# Review of a nanobody design against sulfopyruvate decarboxylase

The target is sulfopyruvate decarboxylase from Methanobacteriales: MDSSEAVYQGLKSAGINFIVSVPCVNLGKILEIIDEDEDIIHVPVTREEEGLGICAGAYFGGKKTAILMQNSGLGNCVNALGSLYQLYSLPIVMIMSHRGTEGEPIVGQVPMGKATPKVLDAMELEYFNPKNPTDAKGIISKSWDLSVDKGSPISILLDINYW

The starting nanobody, numbered sequentially like the target, is: EVQLVESGGGVVQPGGSLRLSCAASGFTLGDHQMYWYRQAAGIERELIASINPVGITRYADSVKGRFTISRDNSENTMYLQMNSLRAEDTGLYYCVKYRGSSEGTVDSFGSYHWGQGTLVTVSS

Computed backbone of the complex, before any changes:
């Protein structure tokens, strides 16, 4: 199964119908697939924190929401994740292309690559790190309900070797 | 070291009530999202209630309206008030706190601190 198709099928199976994105290289294929799905509202944004605000509004409007982003954007999400999502116990599925892991060709990605799991753990934000398309589809398909049931964001980290 | 100790379980008739307690140590309970899970024999663990630092609560449909989660921050203790108990509420009840994500790919049970559980039996 294609790695990008697996993510899309997981999101579709989870019932996600509102997606915010900040584009990056590894998300290109997924975003093309999403743009062809008439049942999904896709809102590209320039900053991840803005996307979290938009997703919160969409959730209050009855949507099931995901944000697709690179892990480096987590740094500008911290306040919104704490002061909006955790404070009000809001759900969201966060799909992160996790750069800066083993095998990363761009050295500038390494500091946030190492920091990403530690920042999530410091905020007590649960994440999963599926290693292949079958596992990614499986956990993503359950992730919205898990996020709602726990009242907290759920992150899926997809490292260099996943794509 | 994080410790979670549940108590208050016992045998009760259908329609009865029990109050479970979770005494926490090694962290400030009121600063964290906390959970109650239960497990009946032969069934997967079920998340039944949660409470966040500002007091927002969530409940599984199976217990909504009958169970109330609460806490006393001065005692570092969480509670589960269980009313209108039914036979299907029988099981081992766990107090749960997030520990940190493991390298698990598809499940997260290892990402949590679990108490030892307190047994609730609902039978006539």
């Amino acid at each position: 199964m294609d790695s990008s198709e697996a993510v899309y099928q997981g999101l579709k199976s989870a019932g996600i119908n509102f997606i915010v994105s900040v584009p990056c290289v590894n998300l290109g294929k997924i975003l093309e697939i999403i743009d062809e799905d008439e049942d999904i509202i896709h809102v590209p944004v320039t900053r991840e924190e803005e996307g979290l605000g938009i997703c919160a509004g969409a959730y209050f409007g009855g949507k099931k929401t995901a944000i697709l982003m690179q892990n480096s954007g987590l740094g500008n999400c911290v306040n919104a994740l704490g002061s909006l999502y955790q404070l009000y116990s809001l759900p969201i599925v966060m799909i992160m292309s996790h750069r800066g892991t083993e095998g990363e060709p761009i050295v500038g990605q390494v500091p946030m690559g190492k920091a990403t799991p530690k920042v999530l753990d410091a905020m007590e934000l649960e994440y999963f790190n599926p290693k292949n398309p079958t596992d990614a589809k499986g956990i993503i398909s359950k992730s919205w309900d898990l996020s709602v049931d726990k009242g907290s964001p759920i992150s899926i980290l997809l490292d260099i070797n996943y794509w | 070291e994080v410790q979670l100790v549940e108590s208050g379980g016992g045998v009760v008739q259908p329609g009865g009530s029990l109050r479970l307690s979770c005494a926490a140590s090694g962290f400030t309970l009121g600063d964290h999202q906390m959970y109650w899970y239960r497990q009946a024999a032969g069934i997967e663990r079920e998340l039944i209630a949660s409470i966040n630092p500002v007091g927002i609560t969530r409940y599984a449909d199976s217990v909504k309206g009958r169970f109330t989660i609460s806490r006393d921050n001065s005692e570092n203790t969480m509670y589960l008030q269980m009313n209108s108990l039914r036979a299907e509420d029988t099981g081992l009840y766990y107090c749960v706190k997030y520990r940190g994500s493991s390298e698990g790919t598809v499940d997260s049970f290892g990402s949590y601190h679990w108490g030892q559980g307190t047994l609730v039996t609902v039978s006539s």

All structures and outcomes here are computed predictions of interface quality, and none has been checked by experiment.

Mutant 1. V106L lengthens a hydrophobic side chain in the binder's CDR3, where valine rests against D135 on a target helix. The calculation favors the mutation, and this mutant becomes the working design. Leucine keeps the D135 contact and reaches target P130, while binder E103 settles against target K131. The longer side chain probably fills the space between the target's loop and helix better.

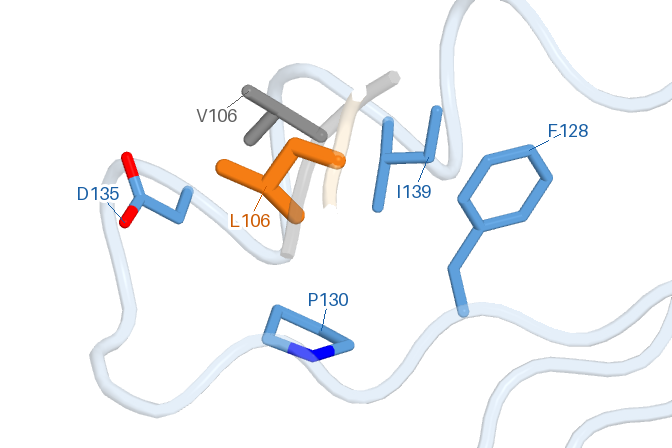
V106L is shown with the old side chain in gray, the new one in orange, and target F128, P130, D135 and I139 in blue. Here and below, any dashes link polar atoms that lie close in one sampled model; only those that persist from model to model count as bonds in the text.

Mutant 2. E103S removes a CDR3 carboxylate that forms a salt bridge with target K131 but also lies near the like charge of target D159. The mutant is disfavored and is set aside. S103 makes a backbone-to-backbone hydrogen bond with target N129, but binder L106 leaves target D135 and binder S108 loses a hydrogen bond to target K150. In this loop, the new bond apparently does not repay the losses.

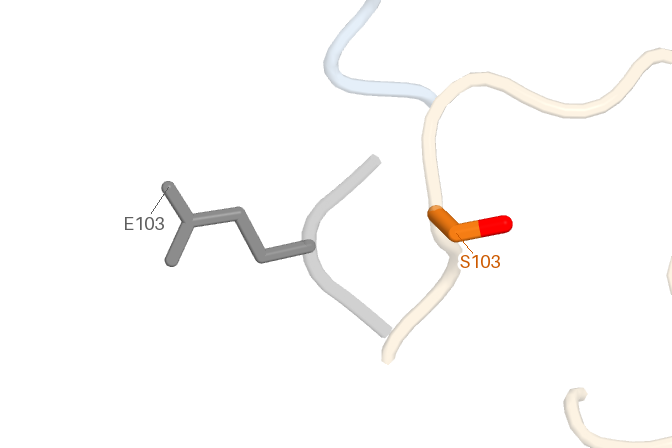
E103S is shown with the earlier binder overlaid on the new pose and no target residue near enough to draw.

Mutant 3. L106M puts a flexible, unbranched side chain where the CDR3 leucine touches target P130 and D135. The calculation has no real preference, so leucine stays. Methionine holds both contacts and extends to target I139, a gain that may be offset by the cost of ordering a more mobile side chain.

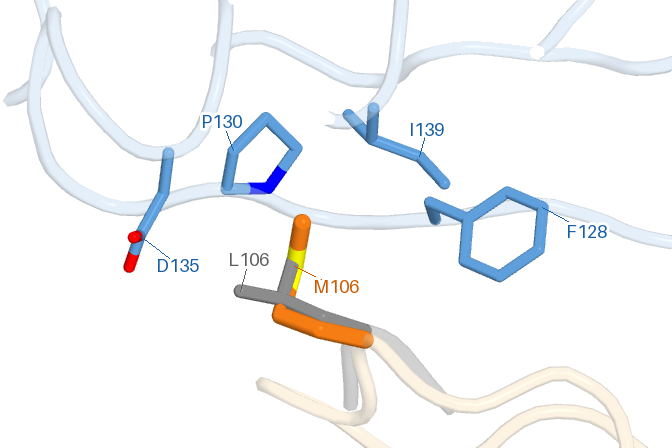
L106M is shown beside target F128, P130, D135 and I139.

Mutant 4. R58T in CDR2 is combined with E103A in CDR3. The arginine hydrogen-bonds to target S89 and lies against target G151, while the glutamate pairs with target K131. This combination is strongly disfavored. T58 bonds to the backbone of target D149 instead, and A103 only grazes target N129. Shortening both side chains plausibly costs more than the new contacts return, though the loss cannot be assigned to either alone.

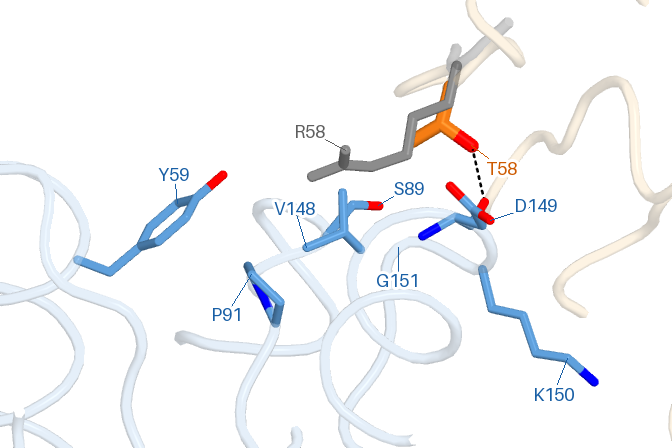
R58T is shown with nearby target residues, including S89, D149, K150 and G151.

Mutant 5. E103W and D107I replace two CDR3 acids with hydrophobic residues. E103 carries the salt bridge to target K131, whereas D107 just brushes target F128. The calculation disfavors the pair heavily and finds no reliable pose, so there are no new contacts to read. The bulk of tryptophan or the loss of polar character may disturb the loop.

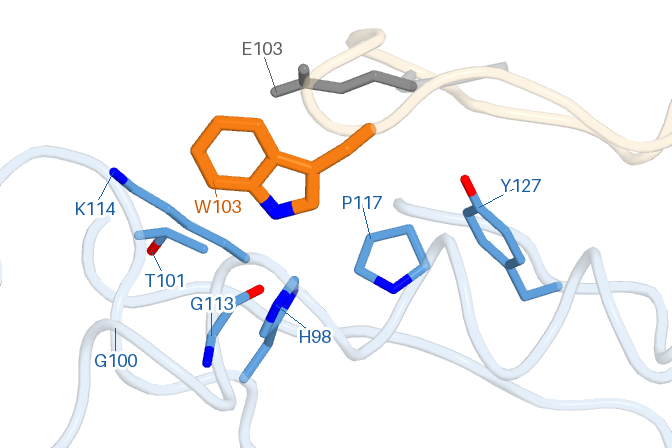
E103W is overlaid on the earlier design's pose, near target residues including K114, P117 and Y127.

Mutant 6. T105V exchanges a hydroxyl for a methyl at a CDR3 position in marginal contact with target F128 and N129. The outcome is essentially unchanged, and the working design keeps threonine. Valine still only skims F128, which suggests that this side chain contributes little in the present loop.

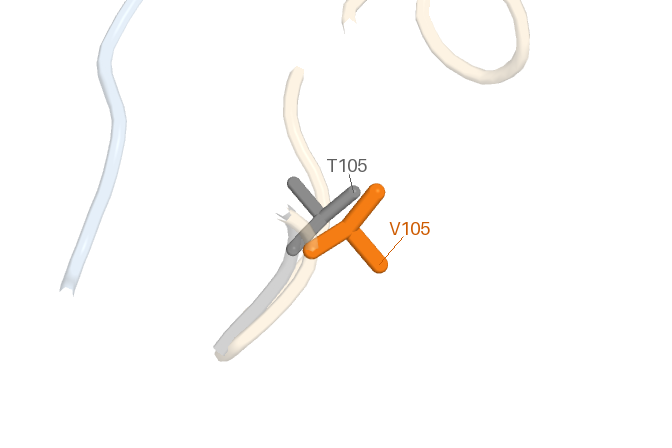
T105V is shown with no target residue close enough to appear.

Mutant 7. S101G and E103S trim two CDR3 side chains. S101 lies against target Y127 and hydrogen-bonds to it and to target D121, while E103 pairs with target K131. The pair is favored by the calculation, and both mutations enter the working design. G101 keeps the backbone bond to D121, and S103 meets target F128 and bonds backbone to backbone with target N129. Between them, binder S102 gains contacts with Y127 and N129. Since E103S alone is disfavored on the same background, glycine makes the difference, perhaps by letting CDR3 lie closer along the target loop.

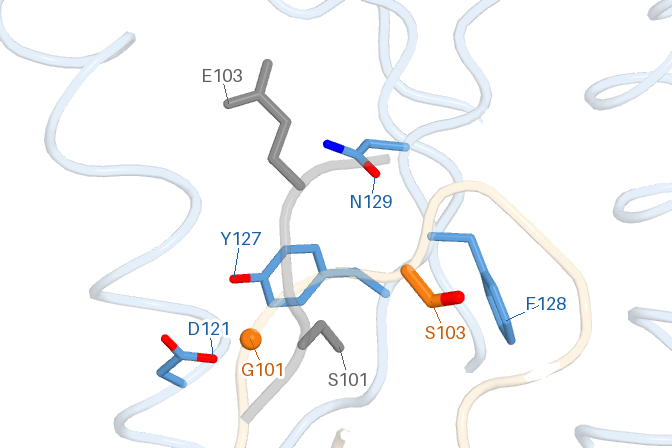
S101G and E103S are shown with target D121, Y127, F128 and N129, with the earlier binder overlaid on the new pose.

Mutant 8. Y35I in CDR1 and Y98D in CDR3 remove two aromatic rings. Y35 leans on target K150, and Y98 covers target E124, L125 and E126. The mutant is strongly disfavored, and no dependable pose emerges. Aspartate would bring negative charge next to the target's glutamates, a likely penalty on top of the lost packing, but its effect is not separated from that of Y35I.

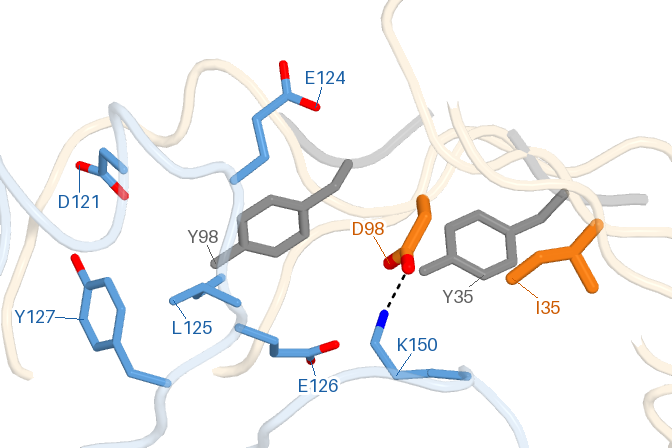
Y35I and Y98D are shown with target D121, E124, L125, E126, Y127 and K150.

Mutant 9. G104S and S108T each add a little bulk to CDR3. The G104 backbone bonds to target N129, and S108 bonds to target E126 while touching target F128. The calculation is indifferent, and neither mutation is kept at this step. S104 makes glancing contacts with target N129, P130, K131, D135 and I139, and T108 keeps F128 but drops the E126 bond. Either the lost bonds matter little or the added surface compensates.

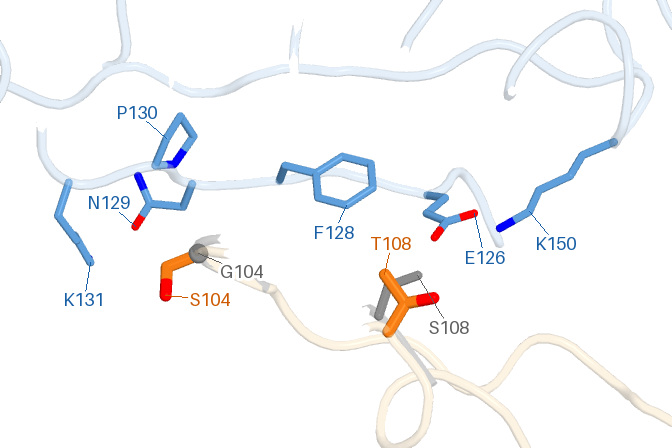
G104S and S108T are shown with target E126, F128, N129, P130, K131 and K150.

Mutant 10. Y98K and Y112W alter two CDR3 tyrosines. Y98 spans target E124 to E126, and Y112 rests on E126 while hydrogen-bonding to it and to target K150. The calculation disfavors this mutant by a wide margin and cannot place it with confidence. Lysine complements the acidic patch in charge but may be a poor substitute for a flat ring, and tryptophan lacks the tyrosine hydroxyl. Either could be responsible.

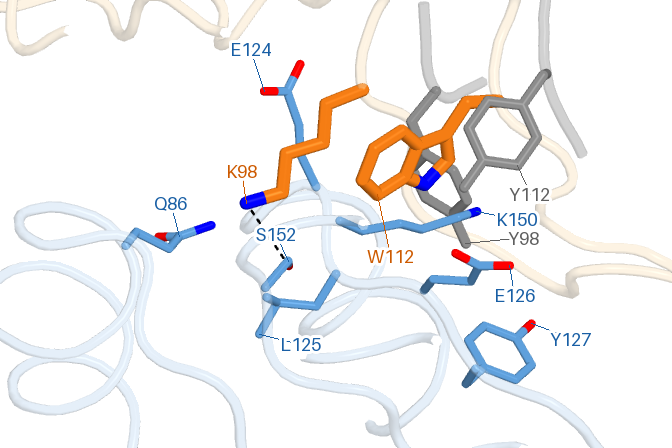
Y98K and Y112W are shown among target residues including E124, L125, E126 and K150.

Mutant 11. G101V and L106F enlarge two CDR3 residues. G101 bonds through its backbone to target D121, and L106 now sits against I139 and K142 on the target helix. The result is strongly disfavored. V101 keeps the D121 bond and touches target Y127, but F106 moves to target N129, binder S102 loses N129, and binder S103 loses target F128. Added bulk at one or both sites seems to push the loop out of its close fit.

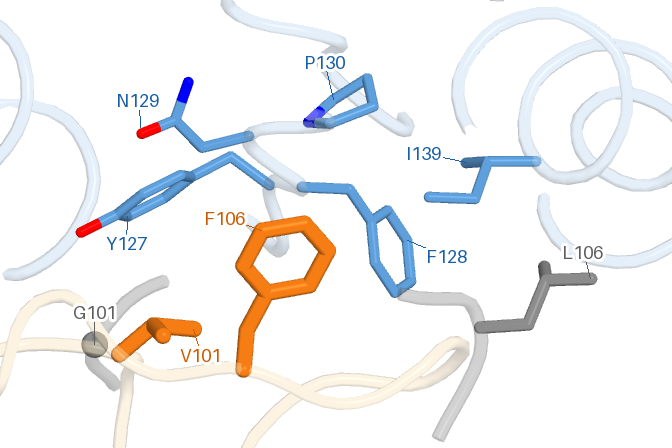
G101V and L106F are shown with target Y127, F128, N129, P130 and I139, with the earlier binder overlaid on the new pose.

Mutant 12. H32N in CDR1 accompanies Y98K in CDR3. H32 touches and hydrogen-bonds to target E124, at one end of the stretch that Y98 covers. The calculation strongly disfavors the pair. N32 scarcely reaches E124, and K98 bonds to the E124 backbone and target S152 without forming a salt bridge. Lost packing over the acidic stretch is a likely cause, and both mutations could contribute.

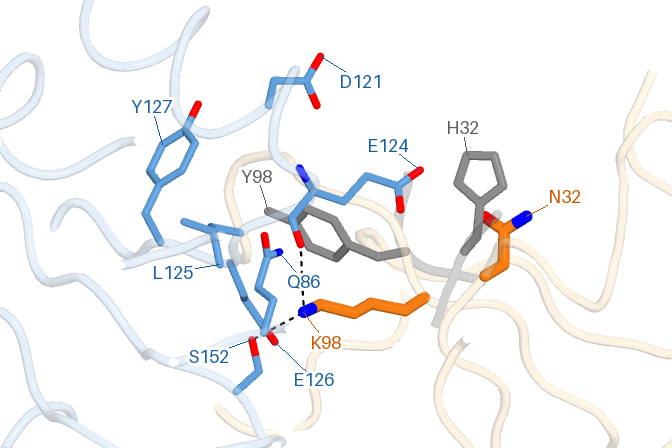
H32N and Y98K are shown with target residues including E124, L125, E126 and S152.

Mutant 13. G104S returns, this time with S111Q, also in CDR3. G104 has its backbone bond to target N129, while S111 has no persistent contact with the target. The mutant is favored and becomes the working design. S104 lightly touches target N129 to K131, D135 and I139, and Q111 still has no stable partner. Elsewhere, binder R58 gains packing against target S89, and binder S102 loses its packing against N129. These contacts do not explain the gain. G104S brings no benefit alongside S108T, so S111Q may matter, but it is not tested alone.

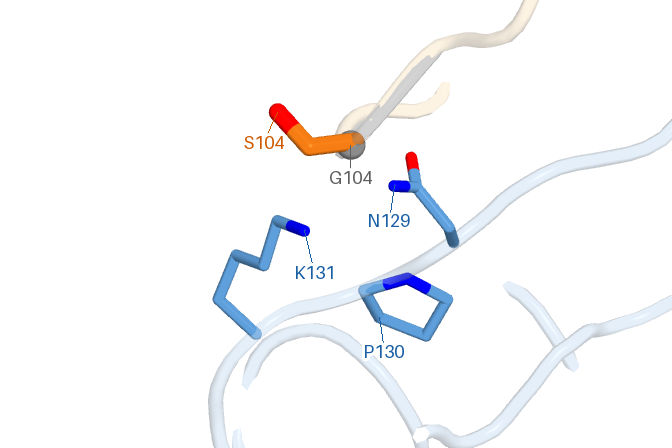
G104S is shown beside target N129, P130 and K131.

Mutant 14. L106D and Y112W change the CDR3 leucine that lies on target I139 and K142 and the tyrosine that bridges target E126 and K150. The calculation disfavors the mutant. D106 forms a salt bridge with K142 but gives up I139, and W112 lies against E126 and K150 without hydrogen-bonding to them. The new charge pair apparently fails to make up for the lost hydrophobic contact, the lost hydrogen bonds, or both.

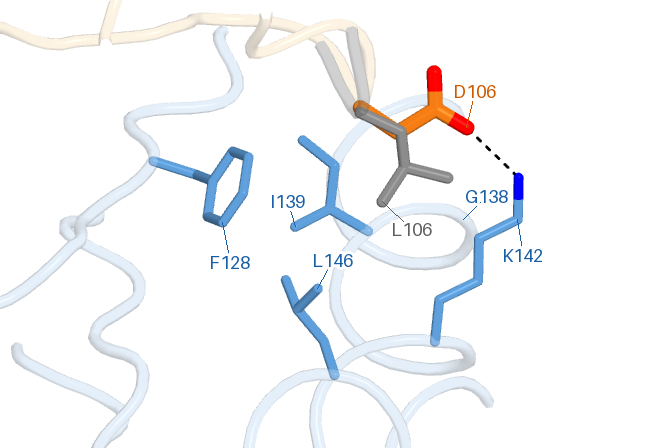
L106D is shown with target F128, G138, I139, K142 and L146.

Mutant 15. G101S restores the original CDR3 serine, together with T105V. G101 has only its backbone bond to target D121, and T105 is at the edge of contact with target F128 and I139. This pairing is heavily disfavored. S101 adds a side-chain bond to D121, V105 meets target D135, and binder Y98 and Q111 gain hydrogen bonds, but binder L106 comes off I139. Because T105V is neutral in an earlier background, suspicion falls on the loss of glycine, with loop shape perhaps outweighing the extra bonds.

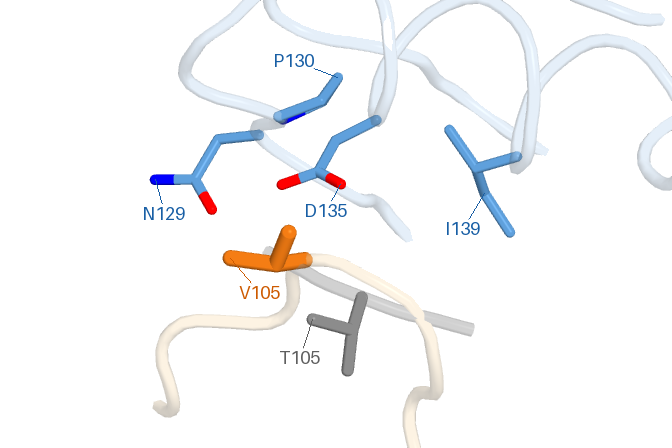
T105V is shown with target N129, P130, D135 and I139.

Mutant 16. Q33R in CDR1 is paired with S108T in CDR3. Q33 bonds to the backbone of target K150, and S108 contacts target E126 and F128. The mutant comes out about level with the working design and is not adopted. Arginine preserves the bond to K150, and threonine again keeps F128 while losing the E126 bond. Both sites appear to tolerate these substitutions, although opposing effects could cancel.

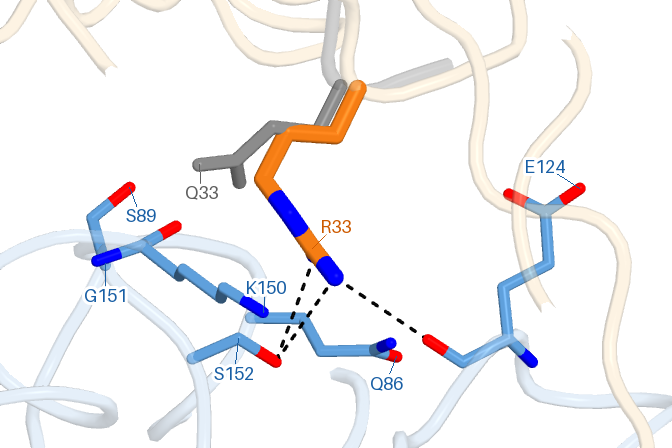
Q33R is shown with target Q86, S89, E124, K150, G151 and S152.

Mutant 17. Y98H and Y112K replace the CDR3 tyrosines that cover target E124 to E126 and link E126 to target K150. The calculation disfavors them strongly. The smaller H98 ring touches only E124, while K112 gains a salt bridge with E126 but sits near the positive charge of K150. Reduced coverage and charge repulsion are both plausible causes.

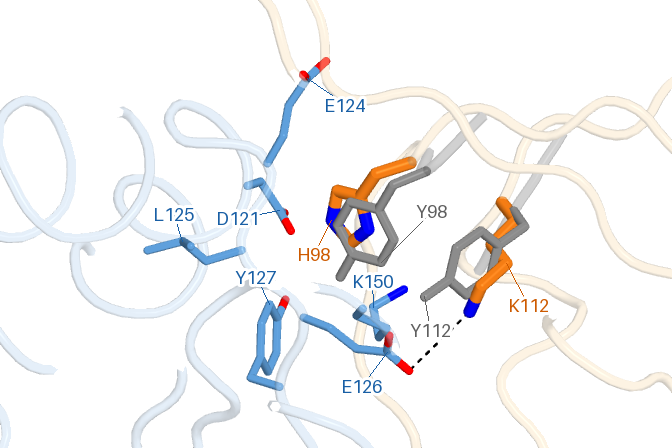
Y98H and Y112K are shown with target D121, E124, L125, E126, Y127 and K150.

The best design overall is mutant 13, which carries V106L, S101G, E103S, G104S and S111Q. The calculation favors it greatly over the starting nanobody, and its interface is predicted with confidence.

Its sequence is: EVQLVESGGGVVQPGGSLRLSCAASGFTLGDHQMYWYRQAAGIERELIASINPVGITRYADSVKGRFTISRDNSENTMYLQMNSLRAEDTGLYYCVKYRGGSSSTLDSFGQYHWGQGTLVTVSS

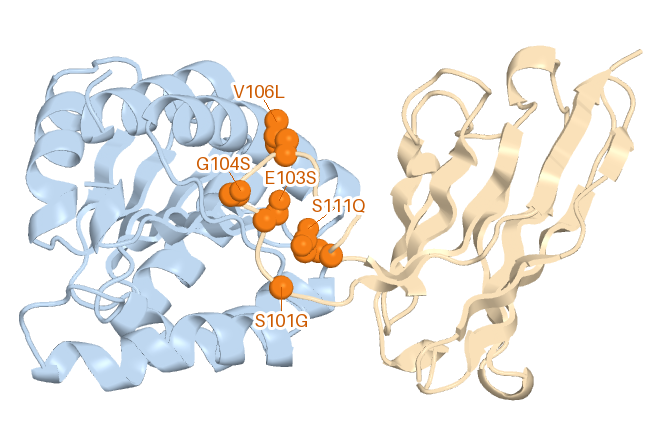
The whole final complex is shown with the target in pale blue, the binder in pale orange, and side chains that differ from the start as orange spheres.

The predictions favor a binder that covers target E124 to E126 with polar aromatic side chains. Binder Y98 lies across that stretch, H32 and K97 engage E124 through a hydrogen bond and a salt bridge, and Y112 links target E126 to K150. Every mutant that replaces Y98 or Y112 is disfavored, although each carries a second mutation. Beside this patch, binder Q33, Y35 and framework L47 meet target K150, while N52, V54, I56 and R58 in CDR2 hold target Q86 to S89 with a mix of hydrogen bonds and aliphatic packing. The case for these supporting residues rests mostly on modelled contacts.

Along target Y127 to N129, the calculation prefers small CDR3 residues that allow a close backbone approach: glycine at 101 and, only in its company, serine at 103. Binder position 106 suits a medium-sized hydrophobic side chain such as leucine, which ends up against target I139 and K142. S104 and Q111 are favored as a pair, for no clear structural reason. The predictions argue against combinations that put bulk at binder positions 101, 103 or 106, shorten R58, or trade packing at 98, 106 or 112 for charge, even where that charge looks complementary to the target.